A binder for the conjugal transfer protein TraJ from Erwiniaceae has to cover an extended, mostly helical surface where aliphatic and aromatic side chains lie among polar and charged groups. The chemical problem is to bury the former without leaving the latter short of partners. The starting design, a 64-residue minibinder, approaches this with two helices. All structures and outcomes here are computed, and none has been confirmed by experiment.

Target sequence: MAAVDPIVYAQLCKYFPALTPKQATNVCFYSIGANNQDISSLLEIAPVTVKKSLESVQKHFNTDSLPELKTVFWAGFTFRQICAKYSINCDELFTSLRTEALISLKPFFPELNKNQMLGAILYSVGFPAAEIAVKGRFSVAQIEQLLAEAMTAMGVASEILLRVLITSRFILDLC

Starting binder sequence: MMSNKEKIKKLLKLLEKSMKDLAKEIKKEVSSDDKPLLKFLLRALDKKQEKYEKFIIKLFGKDD

The two are predicted to dock like this:
Amino acid sequence: MAAVDPIVYAQLCKYFPALTPKQATNVCFYSIGANNQDISSLLEIAPVTVKKSLESVQKHFNTDSLPELKTVFWAGFTFRQICAKYSINCDELFTSLRTEALISLKPFFPELNKNQMLGAILYSVGFPAAEIAVKGRFSVAQIEQLLAEAMTAMGVASEILLRVLITSRFILDLC
Amino acid sequence: MMSNKEKIKKLLKLLEKSMKDLAKEIKKEVSSDDKPLLKFLLRALDKKQEKYEKFIIKLFGKDD
């Protein structure tokens, strides 16, 4: 078993309590840029074990691909650190989707109204439009419109750039 | 069997490649005329790289 600092390991697991310690470690290394063989050699576990672990994490994050998983994990990790900084209960937010919890984040997004900000942030941390719609009591078309409005307001031409821009504002605040 | 120092070195190399690939993607996605947006996103990427480098070092500690 690869030696990892127990304090840092505990912090990683604290941020993602739905993941096992092995799952959290595997997706963290994947997000850094390690492929399954790299992770296998770094952690001294079989490549098939790594593959199964990452597939299980995909189910937790409801993602369709490993590249998408990388994006979702990093954005989620960054957002959870922002939530800790601004005393936002991240798990309660994801359960109830109440925009009031996001008021302290408004200065990050002066361009957006509350619904646009909620939709854009949740999309950026990996919620598909259908899930945002169900939880927020919107239609999928309404969520797609909110995302289009957010892209226009923030001056980006794609959902990829929207996610990168939102995450970038958060990263710079944490530094 | 890799030492902790060798694992850190390997992960730092992988991170550097990953950040260069992401920078290329950002440059493709941002209009050449939007230099302020490009500069902002690349600066954030540099800070992300710094943050991950510190995290990788902490993952294995300074002790082997």

The first variant is K7M/V30L/K48N/L59R. Binder Lys7 hydrogen bonds to the backbone of target Leu42, Val30 touches target Leu161, and Lys48 lies against target Trp74 and Ile171. Binder Leu59 meets target Val4, Val8 and Phe29. Predicted affinity falls sharply, and no reliable binding mode emerges. Placing a charged arginine in that nonpolar cluster is one plausible cause.

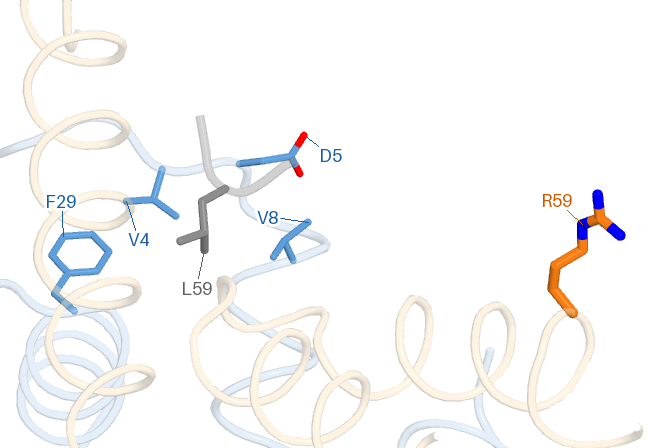
L59R overlaid on the earlier pose near target Val4, Asp5, Val8 and Phe29, with the old side chain gray, the new one orange and target residues blue. The close-ups each come from a single predicted structure, whose polar contacts are dashed; only those that persist from model to model count as bonds in the text.

K48R/L59E/F60Q/G61Y, also made from the starting design, revisits binder Lys48 and Leu59. It further replaces Phe60, which touches target Phe29, and Gly61, which has no consistent partner. The predicted loss is large, with the complex too uncertain to read. Two polar side chains probably make poor cover for target Phe29.

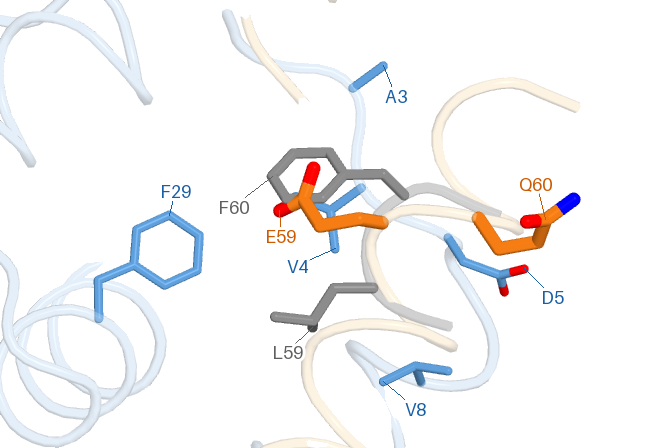
L59E and F60Q overlaid on the earlier pose near target Val4, Asp5, Val8 and Phe29.

In K7A/K10R/L15F/R43D, the binder gives up Lys7 and also Lys10, which forms a salt bridge with target Asp38 and a hydrogen bond to Ser41. Binder Leu15 touches target Ile32, and Arg43 touches target Leu172. Predicted affinity drops steeply. Without a trustworthy pose, the effects of added bulk and reversed charge cannot be separated.

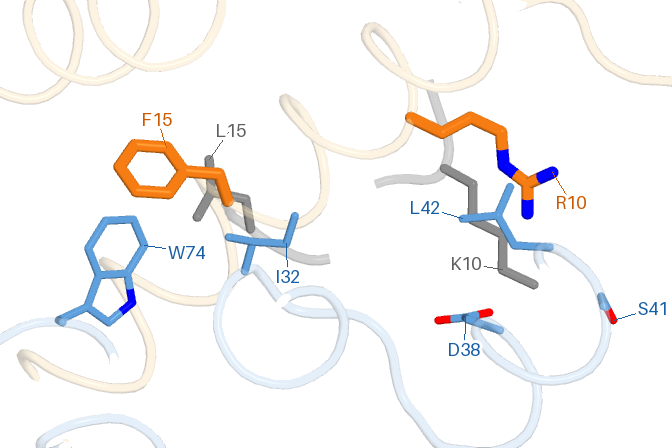
L15F and K10R with target Ile32, Asp38, Ser41, Leu42 and Trp74.

L11M/D34Y/F40I alters binder Leu11, seated among target Phe29, Ile32 and Leu42, and Asp34, which grazes target Gly155. Binder Phe40 spans target Leu165, Ser168, Arg169 and Leu172. A large predicted loss follows, again with no dependable structure. Isoleucine may be too short to replace the ring, although the other changes could contribute.

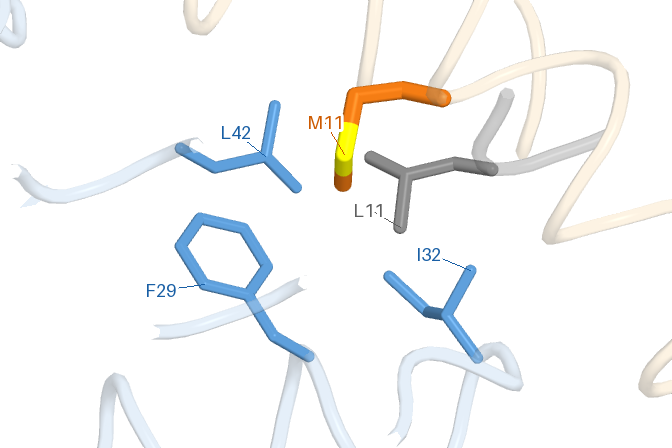
L11M with target Phe29, Ile32 and Leu42.

K10L/F40Y/K48L removes the binder's salt bridge to target Asp38, adds a hydroxyl to its Phe40 ring, and replaces its lysine beside target Trp74 and Ile171. Predicted affinity rises, and this becomes the best design so far. Binder Tyr40 and Leu48 keep their predecessors' partners, while Leu10 only brushes target Leu42. Leucine at 48 probably suits its nonpolar neighbors better than lysine does, though no single change can be credited. The salt bridge appears dispensable.

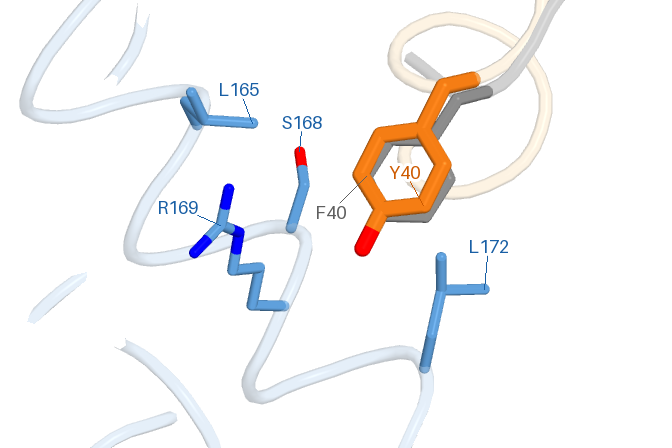
F40Y with target Leu165, Ser168, Arg169 and Leu172.

Built on that design, K7L/L11Y/S18I/Y52M changes binder Lys7 and Leu11, both against target Leu42, and Ser18, loosely near target Ile32. Binder Tyr52 touches target Ile32, Phe73, Trp74 and Phe77. The result is a large predicted loss. Binder Ile18 gains packing and Met52 keeps the three aromatic partners, but Leu7 disengages and Tyr11 leaves target Phe29 and Leu42 for Ile32 and Ala34. Tyrosine may be too bulky for the space that leucine fills.

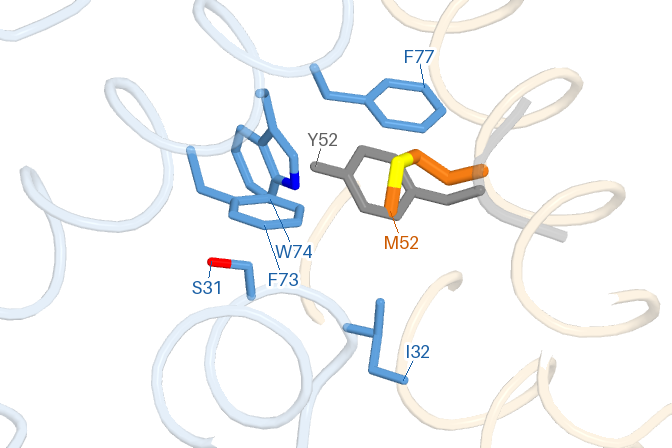
Y52M with target Ser31, Ile32, Phe73, Trp74 and Phe77.

L14N/S18L/M19I/F55W replaces binder Leu14, which covers target Gly33, Ala34 and Asp38, along with Ser18 and with Met19, a neighbor of target Trp74. Binder Phe55 sits among target Val8, Leu12, Cys28 and Phe77. Predicted affinity falls heavily, leaving no credible pose. One possibility is that tryptophan overfills the pocket.

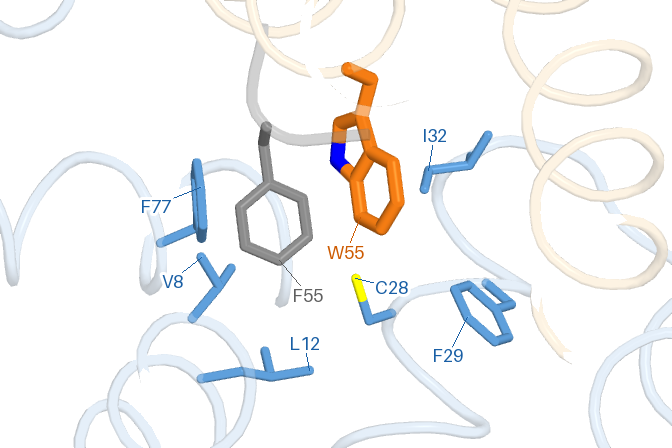
F55W overlaid on the earlier pose among target Val8, Leu12, Cys28, Phe29, Ile32 and Phe77.

L14A/S18N/E29M/Y52K returns to binder Leu14, Ser18 and the well-packed Tyr52, and includes Glu29, which hydrogen bonds to target Ser158 and touches Leu161. Predicted affinity is essentially unchanged, so the variant is set aside. Binder Ala14 retains only target Gly33, and Lys52 has no lasting contact. However, Asn18 hydrogen bonds to target Lys70 and the backbone of Ser31 and Ile32, while Met29 meets target Ile160 and Leu161. These additions may offset the lost packing.

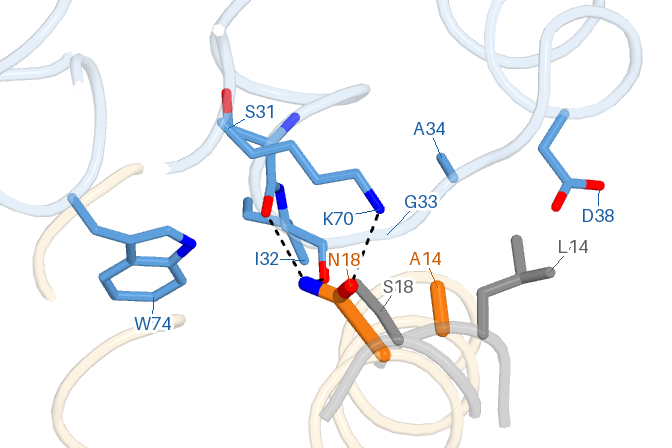
S18N and L14A with target Ser31, Ile32, Gly33, Ala34, Asp38 and Lys70.

N4L/L14A/E29L/F55Q changes binder Asn4, hydrogen bonded to the backbone of target Ala3, together with Leu14, Glu29 and the pocket residue Phe55. The predicted loss is severe, and the binder cannot be placed with confidence. Since L14A is tolerated in the preceding combination, a likelier culprit is the polar glutamine facing target Val8, Leu12 and Phe77.

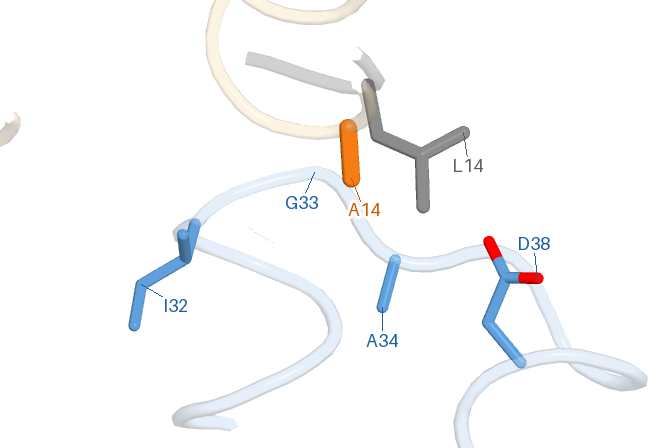
L14A with target Ile32, Gly33, Ala34 and Asp38.

R43K/Y52M/K62V/D63L replaces binder Arg43, against target Leu172, and Tyr52, against target Ile32 and the aromatic cluster. Binder Lys62 and Asp63 have no regular partners. A predicted gain makes this the best design so far, with all four changes carried forward. Binder Lys43 and Met52 preserve the earlier contacts, Val62 reaches target Asp5, and Leu63 stays free. Binder Leu15, Phe55 and Leu59 add target Trp74, Tyr15 and Tyr9, respectively, although two contacts elsewhere disappear. Flexible methionine may let the helices settle, but Y52M also appears in an earlier predicted loss, so context matters.

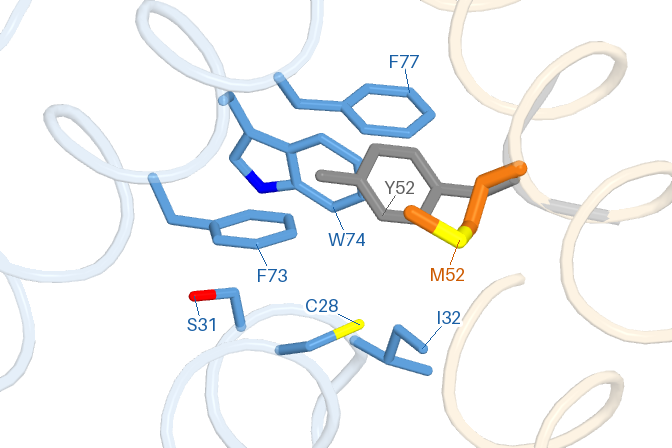
Y52M with target Cys28, Ser31, Ile32, Phe73, Trp74 and Phe77.

From this design comes K47E/F55L/L59M. Binder Lys47 touches target Leu172 and Cys175, Phe55 meets target Val8, Leu12, Tyr15 and Phe77, and Leu59 meets target Val4, Val8, Tyr9 and Phe29. Predicted affinity falls markedly. Binder Glu47 keeps its partners and Met59 loses target Tyr9, while Leu55 holds only target Phe77. An underfilled pocket is the likely reason, suggesting that shape matters as well as hydrophobicity.

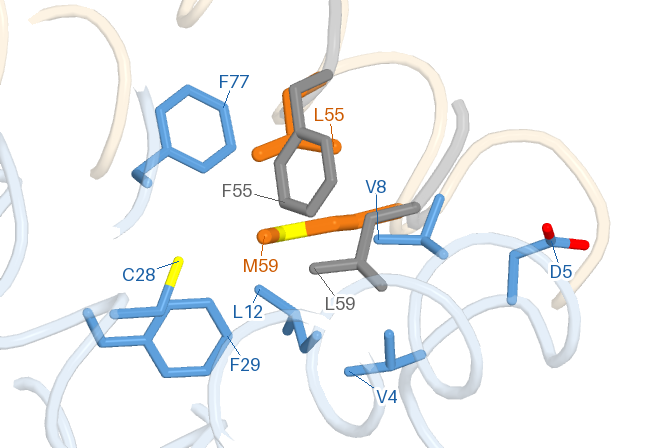
L59M and F55L with target Val4, Asp5, Val8, Leu12, Phe29 and Phe77.

L48K/K51M/F55L/L59M repeats the changes at 55 and 59 and replaces binder Leu48 and Lys51. Both touch target Phe77 and Ile171, and Leu48 also touches target Trp74. Another large predicted loss results, with no interpretable pose. The shared pair of changes is suspect, and restoring charge at 48 may add to the cost.

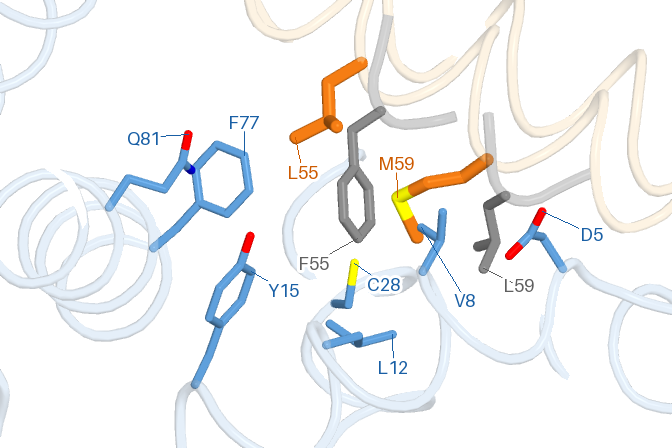
L59M and F55L overlaid on the earlier pose near target Asp5, Val8, Leu12, Tyr15 and Phe77.

K7I/I26L/E29L/K51M removes the binder's hydrogen bonds from Lys7 to target Leu42 and from Glu29 to target Ser158. It also alters binder Ile26, against target Val164, and Lys51, against target Phe77 and Ile171. Predicted affinity holds about level, and the changes are not kept. Binder Ile7 and Leu29 still touch target Leu42 and Leu161, respectively, Leu26 loosens, and Met51 trades target Ile171 for Leu174. Nonpolar contact seems an adequate substitute for these hydrogen bonds.

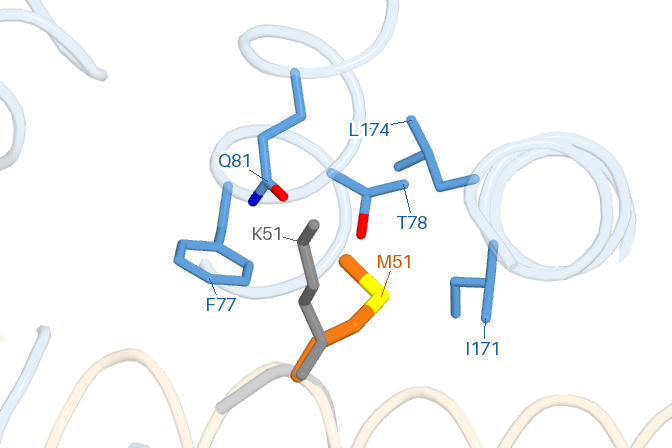
K51M with target Phe77, Thr78, Gln81, Ile171 and Leu174.

E29A/A44M/K51E/D64E again changes binder Glu29 and Lys51, plus Ala44, close against target Ser168 and Leu172, and Asp64, which skims target Ala2. The predicted loss is substantial. Binder Met44 now meets target Ile171 and Leu172, Ala29 and Glu64 lack stable contacts, and Glu51 scarcely reaches target Phe77. Binder Ile26 also loses target Val164. Methionine may wedge the helices apart, while glutamate offers less hydrocarbon for packing than lysine.

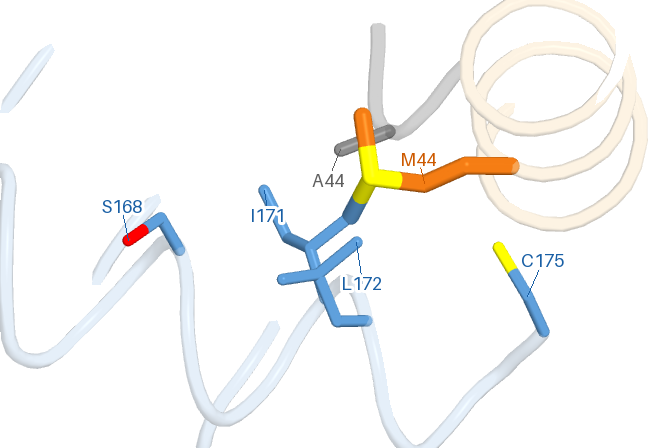
A44M with target Ser168, Ile171, Leu172 and Cys175.

In L15V/L48H/V62A/L63M, binder Leu15 and Leu48 both start in contact with target Trp74, Val62 touches target Asp5, and Leu63 is free. Predicted affinity declines sharply. Binder Val15 no longer reaches target Trp74, His48 loses target Phe77, and Ala62 detaches, while Met63 grazes target Ala3. Binder Met19 also leaves target Trp74. Shorter or more polar side chains probably leave this aromatic patch poorly covered.

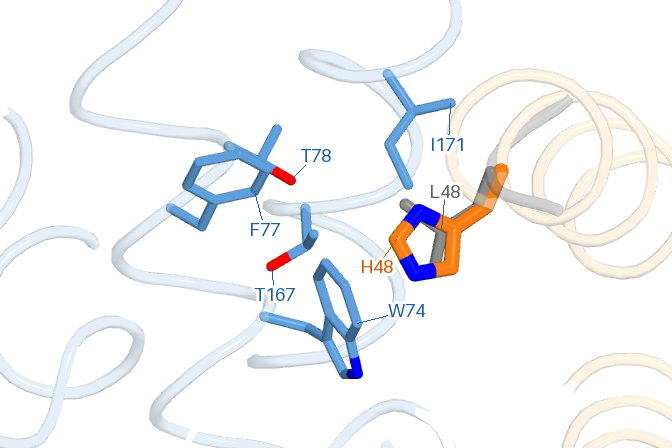
L48H with target Trp74, Phe77, Thr78, Thr167 and Ile171.

L11Y/L14M/V30I/L48F replaces binder Leu11, among target Phe29, Ile32 and Leu42, and Leu14, over target Gly33 and Ala34. Binder Val30 touches target Leu161, and Leu48 touches target Trp74, Phe77 and Ile171. Predicted affinity falls, though less steeply than in the other losses. Binder Met14 and Ile30 keep their partners and Phe48 adds target Phe73. However, Tyr11 loses target Phe29, and binder Asn4 and Lys7 lose their hydrogen bonds. As with the earlier L11Y, the ring may displace the start of the first helix.

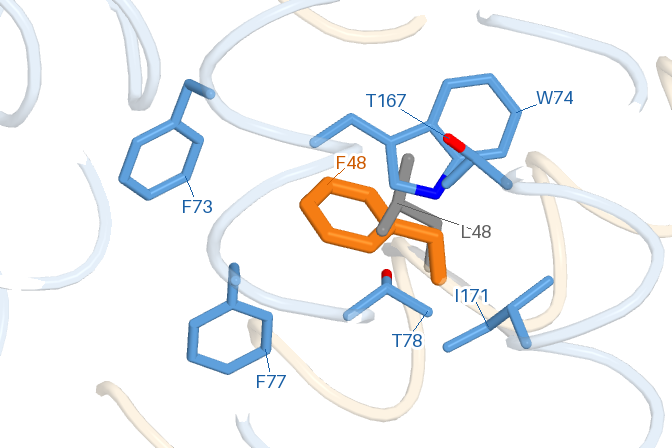
L48F with target Phe73, Trp74, Phe77, Thr78, Thr167 and Ile171.

The best design overall combines K10L/F40Y/K48L with R43K/Y52M/K62V/D63L. Its modelled interface is confident, and its predicted affinity is far above that of the start.

Final binder sequence: MMSNKEKIKLLLKLLEKSMKDLAKEIKKEVSSDDKPLLKYLLKALDKLQEKMEKFIIKLFGVLD

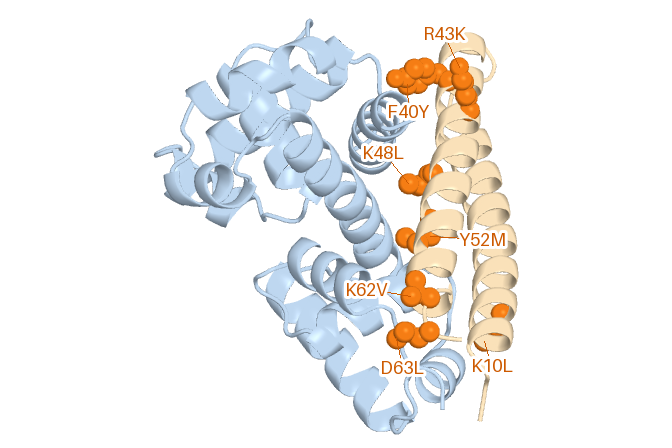
The whole final complex, with the target pale blue, the binder pale orange and side chains that differ from the start as orange spheres.

For this target, the predictions favor nonpolar side chains of well-matched size, although every variant combines several changes and individual preferences remain inferences. On the binder's second helix, they favor phenylalanine at 55 among target Val8, Leu12, Tyr15 and Phe77, with Leu59 and Phe60 covering target Phe29. Leucine at 48 and methionine at 52 suit the patch around target Trp74 and Phe77, though 52 can accept other residues. An aromatic ring at 40 and a small residue at 44 fit along target Ser168 and Leu172. On the binder's first helix, leucines at 11 and 15 are favored around target Ile32.

The polar contacts from binder positions 7, 10 and 29 appear replaceable. The predictions argue against charge at 59, a larger, smaller or polar residue at 55, tyrosine at 11, added bulk at 44, and changes that uncover target Trp74.